The starting design is a 118-residue nanobody that sits against a winged helix-turn-helix domain-containing protein from Haloferacales, mainly through its CDR2 and CDR3 loops.

Target: MSETWDAAGYIASSRYRLAVCKLLARNGPDLPSRIAEELDLAQPHVSRALSELRERDIVELLVPESQQKGRLYGLTGDGQAALARLRGQAVNVEFVDESRFPHANLLDYLLDAHESELRLAISHHEDRTDVYLAADAAARTHDEESISSLVASLETDGCDGVESSVVGRTTFVVRGLEGATLVQLPTDCDEDVFLSLERGADVSVESFVENCQAHLSTEN

Starting binder: EVQLVESGGGLVQPGGSLRLSCAASDYTSSIVGMGWYRQAPGKGREFVAAIFWGVYTTYADSVKGRFTISRDNSKNTVYLQMNSLRAEDTAVYYCAAVEEDGPDPSYWGQGTQVTVSS

The two are predicted to dock like this:
Amino acid sequence: MSETWDAAGYIASSRYRLAVCKLLARNGPDLPSRIAEELDLAQPHVSRALSELRERDIVELLVPESQQKGRLYGLTGDGQAALARLRGQAVNVEFVDESRFPHANLLDYLLDAHESELRLAISHHEDRTDVYLAADAAARTHDEESISSLVASLETDGCDGVESSVVGRTTFVVRGLEGATLVQLPTDCDEDVFLSLERGADVSVESFVENCQAHLSTEN
Amino acid sequence: EVQLVESGGGLVQPGGSLRLSCAASDYTSSIVGMGWYRQAPGKGREFVAAIFWGVYTTYADSVKGRFTISRDNSKNTVYLQMNSLRAEDTAVYYCAAVEEDGPDPSYWGQGTQVTVSS
């Protein structure tokens, strides 16, 4: 039985401890100066967080204690397990510009052919969500919590949609919401792409979906 | 002074559901996490679930999949939805809150009794 506030809570109760752990989990072991640079944080905050995490055996120094330069820190096995017990509804939501969206060909198509209709595009994996906001949609004040809520409400329809040995698996879903038309395109079992279009957009759904799917397959 | 007030406890049959609420009076922006602990008769207090920054949740293994923690829009109230209740869930449930950078909860509620019995 864990202590009153286990390692997961200890990580999550400090924005610095949380940020350091998430970076180490994603990028692997690193130096305090490099971590500070990546997170755009003052190095004393990072060094304090590393010290606190080391006291709880959440991170470890991966070089001899006597080494004064190149002090490489990494998550311990207990640290990785503790971080994994933290569940965010919108895990690692990142708002990205068009150059950083994972499906560049799709987004280029959308911005060329459907710029006035596109509200946002989401590439959602279990542990990462990338969001492109079209310029007009940004005025509607989307944030991490609103994106997390939207994606959570939709996860029940991913790869587990209609399946039949005769007709096959679900390849897309379209939902008419009060403020938008939402198109869901499963790309594989661990990713869904969501496209939000202006309600009332003059778009033939099957043609739109076919074009989007064609542009998804060229990314690989 | 921050005070935590629990409600929603009661008697329920195995397999039933209850929803606990915890309201924080005099909420301060320094509170970054709120959650639930429980204490069965003759046992130590054990962690149940917590939510941090309104988005990050963690659960004890014994309740994962059955309990869901959430926070309301005012940010001063958390809920614990308890489904598929078992006799082992019988305990006094305590709300707890932690300030940023704190190692342990700084504030505790008085507790609310949950009894799962046929």

Numbering is sequential along each chain, not by an antibody scheme. The binder's Y37, F47, A50, F52, V98 and P105 gather around target W5. CDR2 spans the target helix around A12 and the stretch from R85 to R87, while CDR3 follows target S13 to R15, where binder E100 forms a salt bridge.

All structures and outcomes here come from comparing computed models, not from measurement. Each round edits the reference, meaning the best design so far.

What is the expected binding outcome of T57Q/T58Q/D104T? Probably diminished binding, so the starting design remains the reference. Before the edits, binder T57 pairs backbones with target R87, T58 rests on target A8 and L86 and hydrogen-bonds to the R85 backbone, and D104 grazes target W5. The variant cannot be placed reliably, so its contacts offer no explanation.

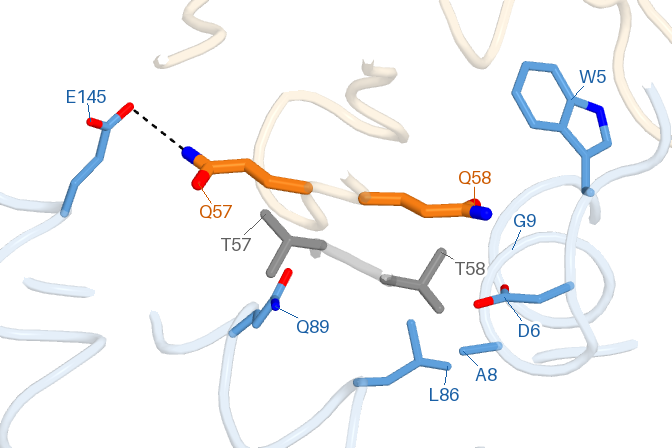
T58Q and T57Q near target A8, L86 and Q89, with old side chains gray, new ones orange and target residues blue. Each close-up shows one of several predicted models, with close polar atoms joined by dashes; a bond that most other predictions lack is treated as absent in the text.

Does V55K improve complementarity with the target? Yes, predicted binding improves. This CDR2 valine only skims the target's R87 to Q89 loop, whereas lysine reaches target E126, lying against it and forming a salt bridge. Binder Y56 also gains contact with target G88. A long, positive side chain seems to suit this acidic neighbour, and V55K joins the reference.

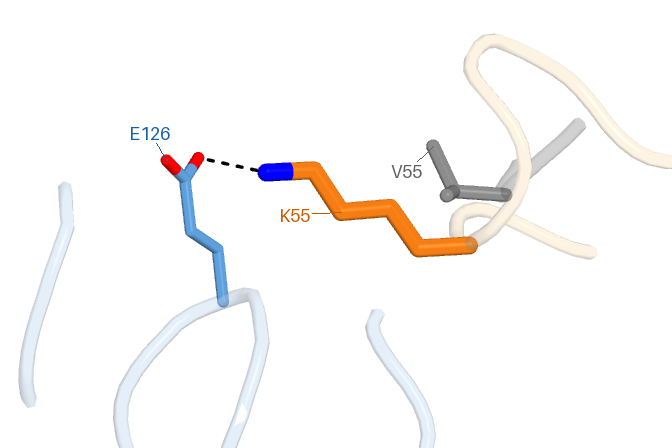
V55K beside target E126.

Is binding better after Y56I, or not? Not better; it is predicted to be about the same. The CDR2 tyrosine touches target L18 and G88 and hydrogen-bonds to K22. Isoleucine instead meets target L86, Q89 and A90, while binder F47 and K55 lose their packing on target W5 and E126, respectively. The gains may offset the losses, and the reference keeps tyrosine.

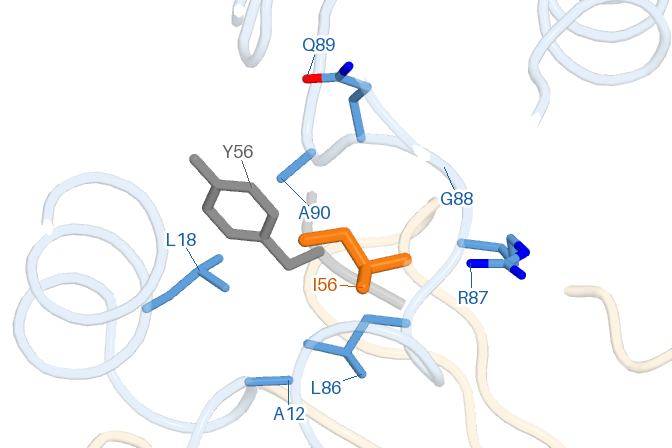
Y56I among target L18, L86, Q89 and A90.

Is binding preserved in the Y56I/V98A/P103V variant? No, it is predicted to fall, and the edits are dropped. Binder I56 trades the tyrosine's contacts for target L86 alone. In CDR3, A98 keeps target W5 but loses S13, and V103 adds contact with target Y10. Binder G102 loses its hydrogen bond to target S13, and F47 and K55 again lose packing. No single edit can be blamed.

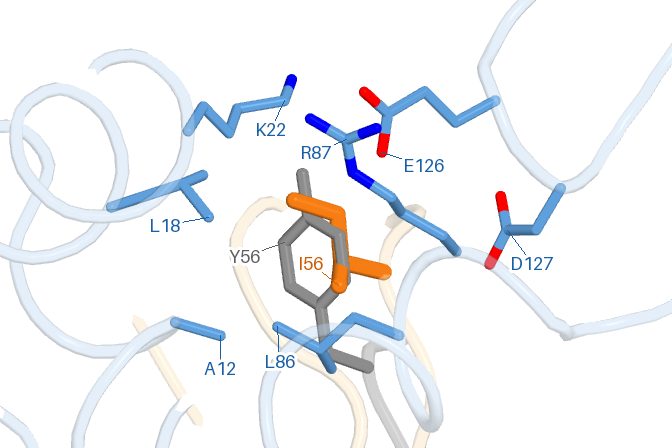
Y56I with target L18, K22 and L86.

What should we expect from D101N? Probably unchanged binding, so the reference stands. Both residues pair this part of the CDR3 backbone with target S13 and hydrogen-bond to S14, suggesting that the negative charge contributes little.

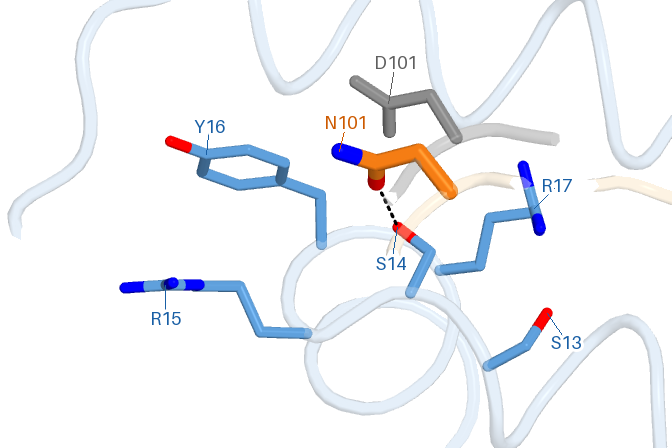
D101N along target S13 to R17.

Does T58N/D101G/S106N improve the fit? Yes, modelled binding improves, and all three edits enter the reference. Binder N58 exchanges threonine's packing on target A8 and L86 for hydrogen bonding that takes in D6 as well as R85. G101 keeps the backbone pairing with target S13 and swaps the S14 bond for one from its own backbone to R17, perhaps helped by glycine's flexibility. Binder P103 gains contact with target Y10, while CDR3 position 106 has no lasting contact before or after. The edits' separate contributions are unknown.

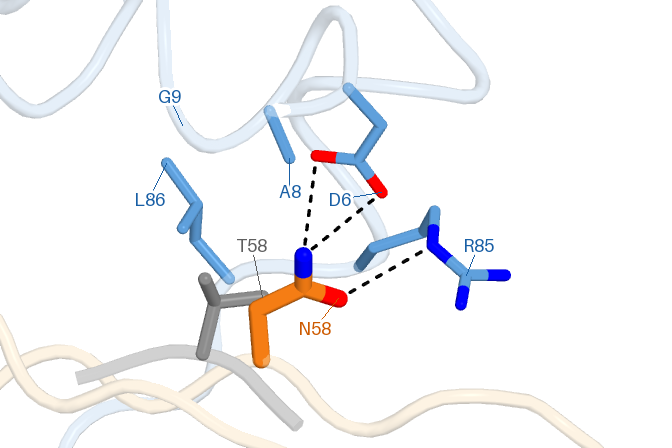
T58N near target D6, A8, R85 and L86.

Is binding better after V32L/T57S/N58H, or not? It is predicted to be far worse, and the edits are discarded. In CDR1, L32 largely loses valine's contact with target S13. Binder S57 keeps the backbone pairing with target R87, and H58 still bonds to target D6 but lies against R85 without a hydrogen bond. Binder K55 also comes near the positive target K22. Lost bonding and repulsion may outweigh some new packing nearby.

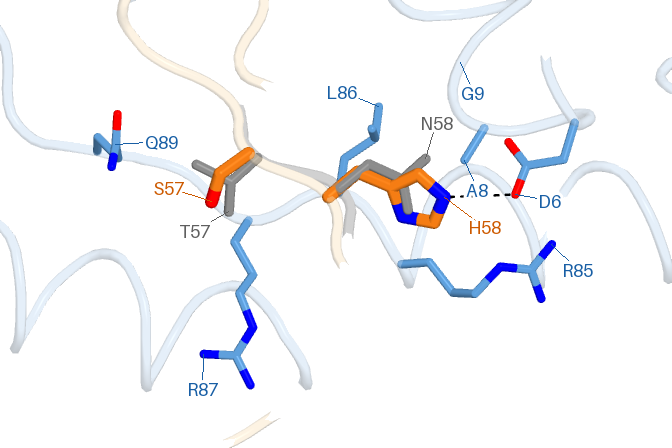
N58H and T57S near target D6, R85 and R87.

Does binding hold up in the F52T/Y56R/T57I variant? No, the prediction is far worse, leaving the reference as it is. The edits remove the F52 ring that covers target W5, G9, A12 and S13 and the Y56 ring at target L18, and alter the residue paired with target R87. Losing aromatic surface is a plausible cause, but the variant has no trustworthy placement to confirm it.

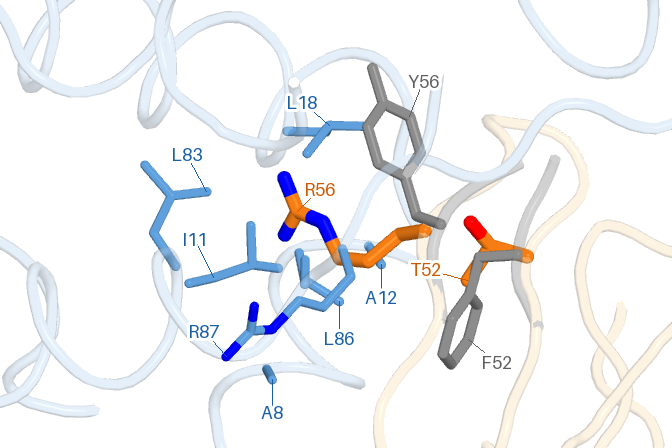
Y56R and F52T, laid onto the earlier design's pose, near target A12, L18 and L86.

What is the expected outcome of Y56I on the present reference? Probably diminished binding, so tyrosine stays. Isoleucine again gives up target L18, G88 and K22 for L86, Q89 and A90. That exchange is neutral on the earlier reference, and these contacts do not explain the difference. An edit's effect can depend on the surrounding sequence.

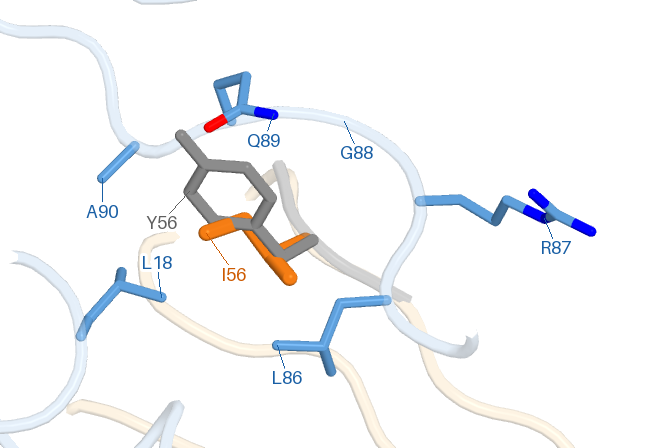
Y56I near target L18, L86 and Q89, with the old binder laid onto the new pose.

Does K55I/T57I/G101D improve complementarity? No, computed binding worsens sharply, and none is kept. In the reference, binder K55 and T57 pair backbones with target Q89 and R87. The isoleucines lose those bonds and instead lean on target V91 and Q89, while D101 trades the bond to target R17 for one to S14. Nonpolar contact may be a poor substitute for backbone pairing here.

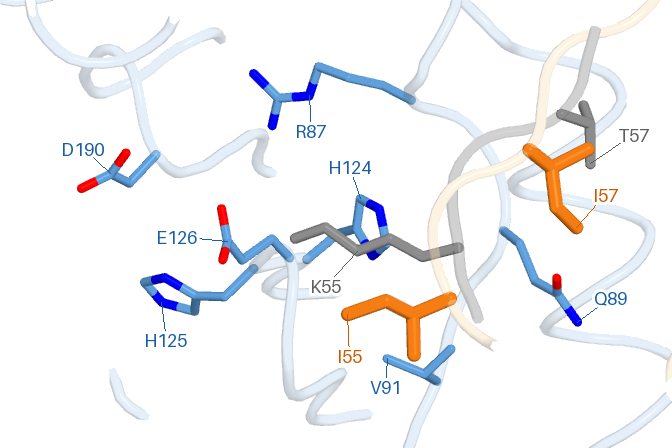
K55I and T57I near target R87, Q89, V91 and E126.

Is binding better after V98A/P103V/D104S, or not? Better, by prediction, and this variant becomes the reference. Binder V103 keeps contact with target Y10 and gains a backbone bond to W5, plausibly because valine has the backbone NH that proline lacks. A98 keeps target W5 but loses S13, and S104 eases away from target T4. Binder E100 gains contact with target S14, although Y37, F47 and A50 leave target W5. V98A and P103V also appear in the unfavorable set with Y56I, so credit belongs to this combination in this setting.

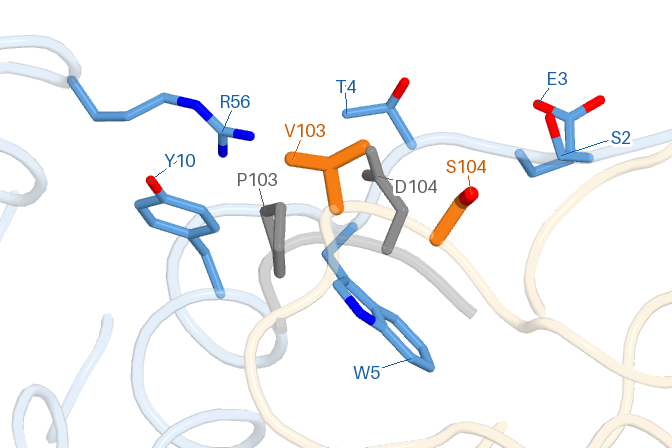
P103V and D104S near target T4, W5 and Y10.

Is binding preserved in the V103A variant? Yes, essentially preserved in the model, and the reference is unchanged. Alanine loses target Y10 but keeps the backbone bond to W5, which may be the more useful contact. Binder S104 gains contact with target T4, while N58 loses its bond to target R85.

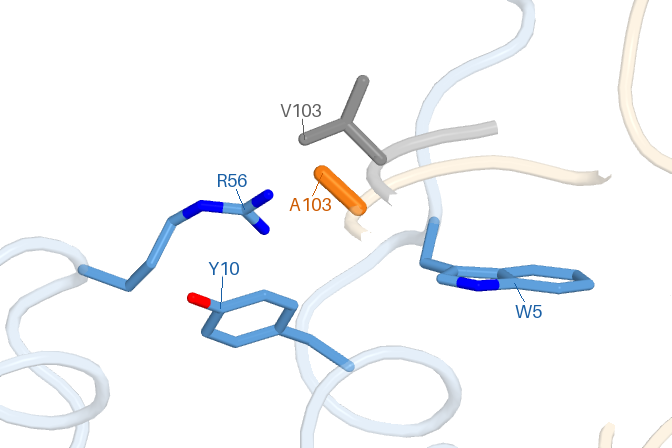
V103A with target W5, Y10 and R56.

What is the expected binding outcome of G54R? Probably greatly diminished binding, so glycine stays. This CDR2 glycine just brushes target V91. Arginine contacts target A12, L18 and the like-charged R15, and the binder shifts. Binder W53 loses target A12 and R15, and K55 loses its pairing with target Q89. Both bulk and positive charge could be responsible.

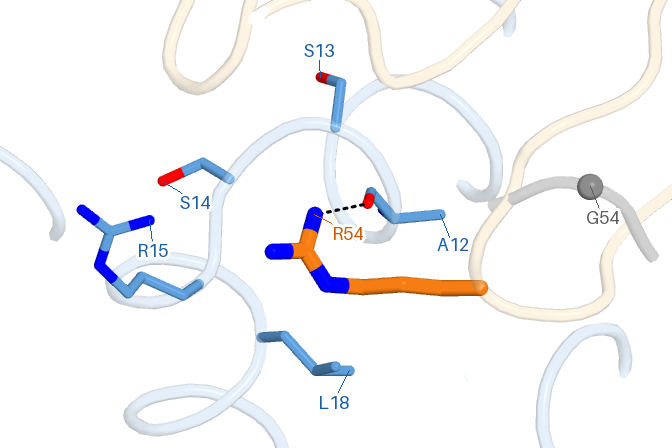
G54R near target A12, R15 and L18, with the old binder laid onto the new pose.

Does F52W/E100Q/V103T improve the interface? No, predicted binding worsens, and the reference holds. Binder W52 covers the same residues as phenylalanine, and T103 keeps the bond to target W5 but loses Y10. Neutral Q100 gives up the salt bridge and other contacts with target R15. Binder N58 and G101 also lose hydrogen bonds, so the cost may lie in these polar losses together.

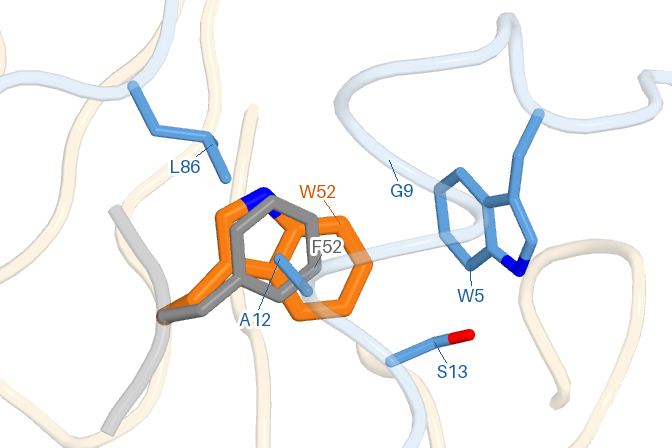
F52W with target W5, G9, A12 and S13.

Is binding better after G101D/G102D/S104D, or not? It is computed to be much worse, and the edits are set aside. Binder D101 bonds to target S14 instead of R17, D102 loses glycine's backbone bond to target S13, and D104 settles against target T4. Clustered negative charges and reduced flexibility may distort CDR3.

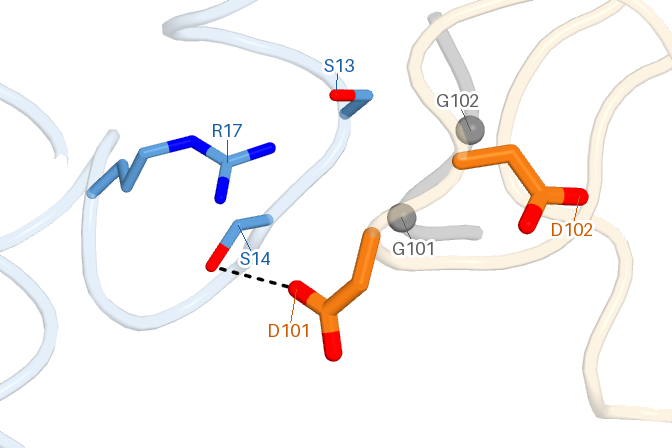
G101D and G102D beside target S13, S14 and R17.

Is binding preserved with V103T alone? Yes, it is expected to stay about the same, and valine remains. Like alanine, threonine keeps the backbone bond to target W5 without resting on Y10. This suggests that the decline with F52W/E100Q/V103T comes mainly from one or both of the other edits.

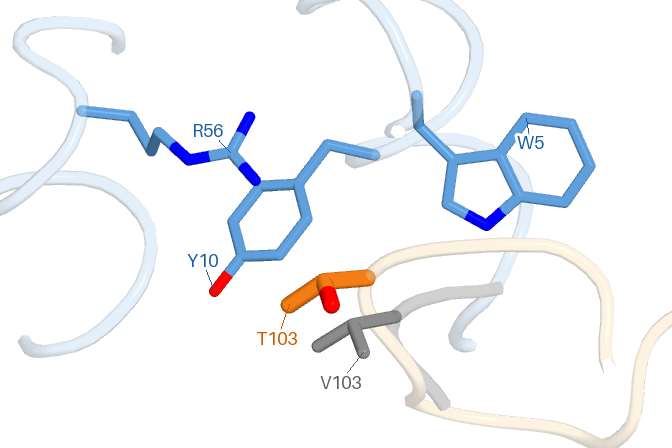
V103T with target W5, Y10 and R56.

What should we expect from I51L/Y56N/G102Y? Probably much weaker binding, so none carries forward. CDR2 position 51 hardly meets target Q89 either way. The shorter N56 largely loses tyrosine's hold on target L18 and K22. Binder Y102 bonds through its backbone to target W5 instead of S13, and G101 loses target R17. Disturbance of either loop could account for the drop.

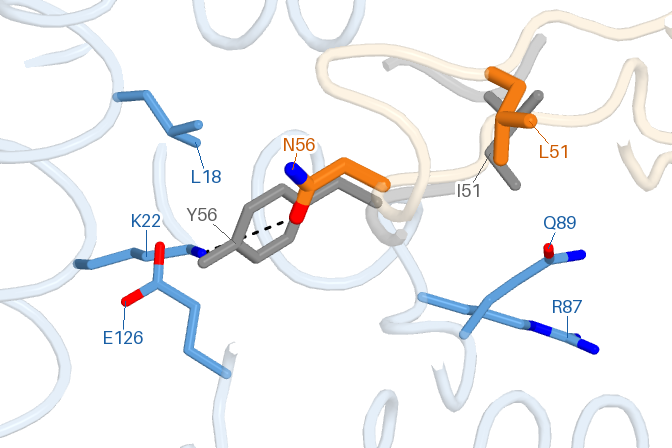
Y56N and I51L near target L18, K22 and Q89.

Does V32Q/G101S/S104N improve complementarity? No, modelled binding falls steeply, and the reference stays. Binder Q32 and S101 retain only glancing contact with target S13, and glycine's backbone bonds to S13 and R17 disappear. Binder E100 also loses target S14. N104 gains contact with target T4, apparently too little to compensate.

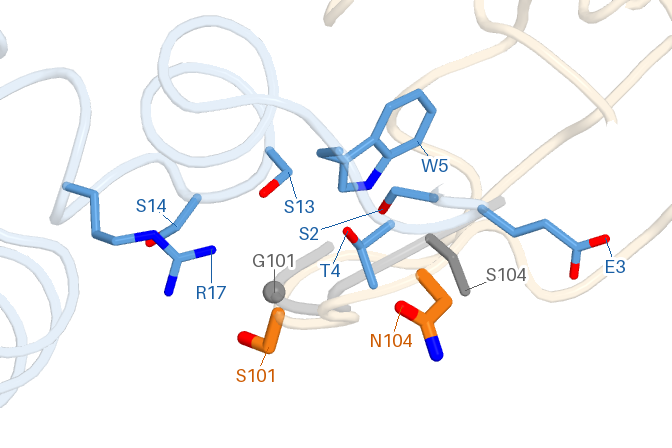
G101S and S104N near target T4, S13 and R17.

The best design overall carries V55K/T58N/V98A/D101G/P103V/D104S/S106N. It is predicted to bind far better than the start, with a confidently modelled interface.

Final binder: EVQLVESGGGLVQPGGSLRLSCAASDYTSSIVGMGWYRQAPGKGREFVAAIFWGKYTNYADSVKGRFTISRDNSKNTVYLQMNSLRAEDTAVYYCAAAEEGGVSPNYWGQGTQVTVSS

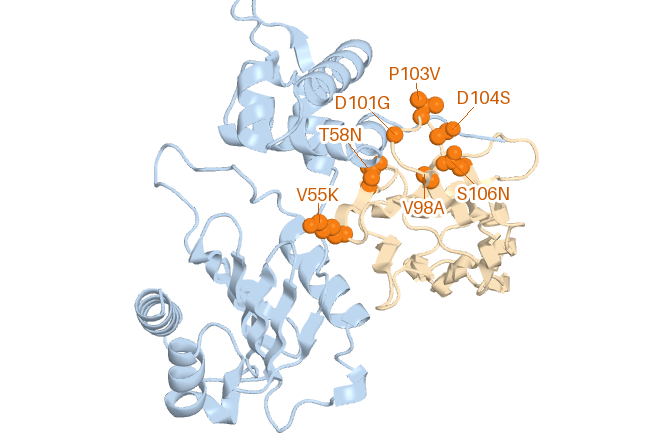
The final complex, with the target pale blue, the binder pale orange and side chains that differ from the start as orange spheres.

Against this target, the predictions favor a CDR2 with aromatic F52, W53 and Y56 covering the target surface from W5 to K22. They favor lysine at binder 55 facing target E126, the only gain traced to a single edit. Alongside it, T57 pairs backbones with target R87, and a compact, polar N58 bonds to target D6 and R85.

In CDR3, they favor acidic E100 opposite target R15, glycines at 101 and 102 beside target S13, and small A98 and P105 against target W5. Position 103 accepts valine, alanine or threonine, each keeping the backbone bond to target W5. The predictions argue against arginine at binder 54 and give no reason to replace Y56. On the less certain evidence of combined edits, they also discourage enlarging V32, neutralizing E100, replacing those CDR3 glycines or disturbing the backbone pairing along CDR2.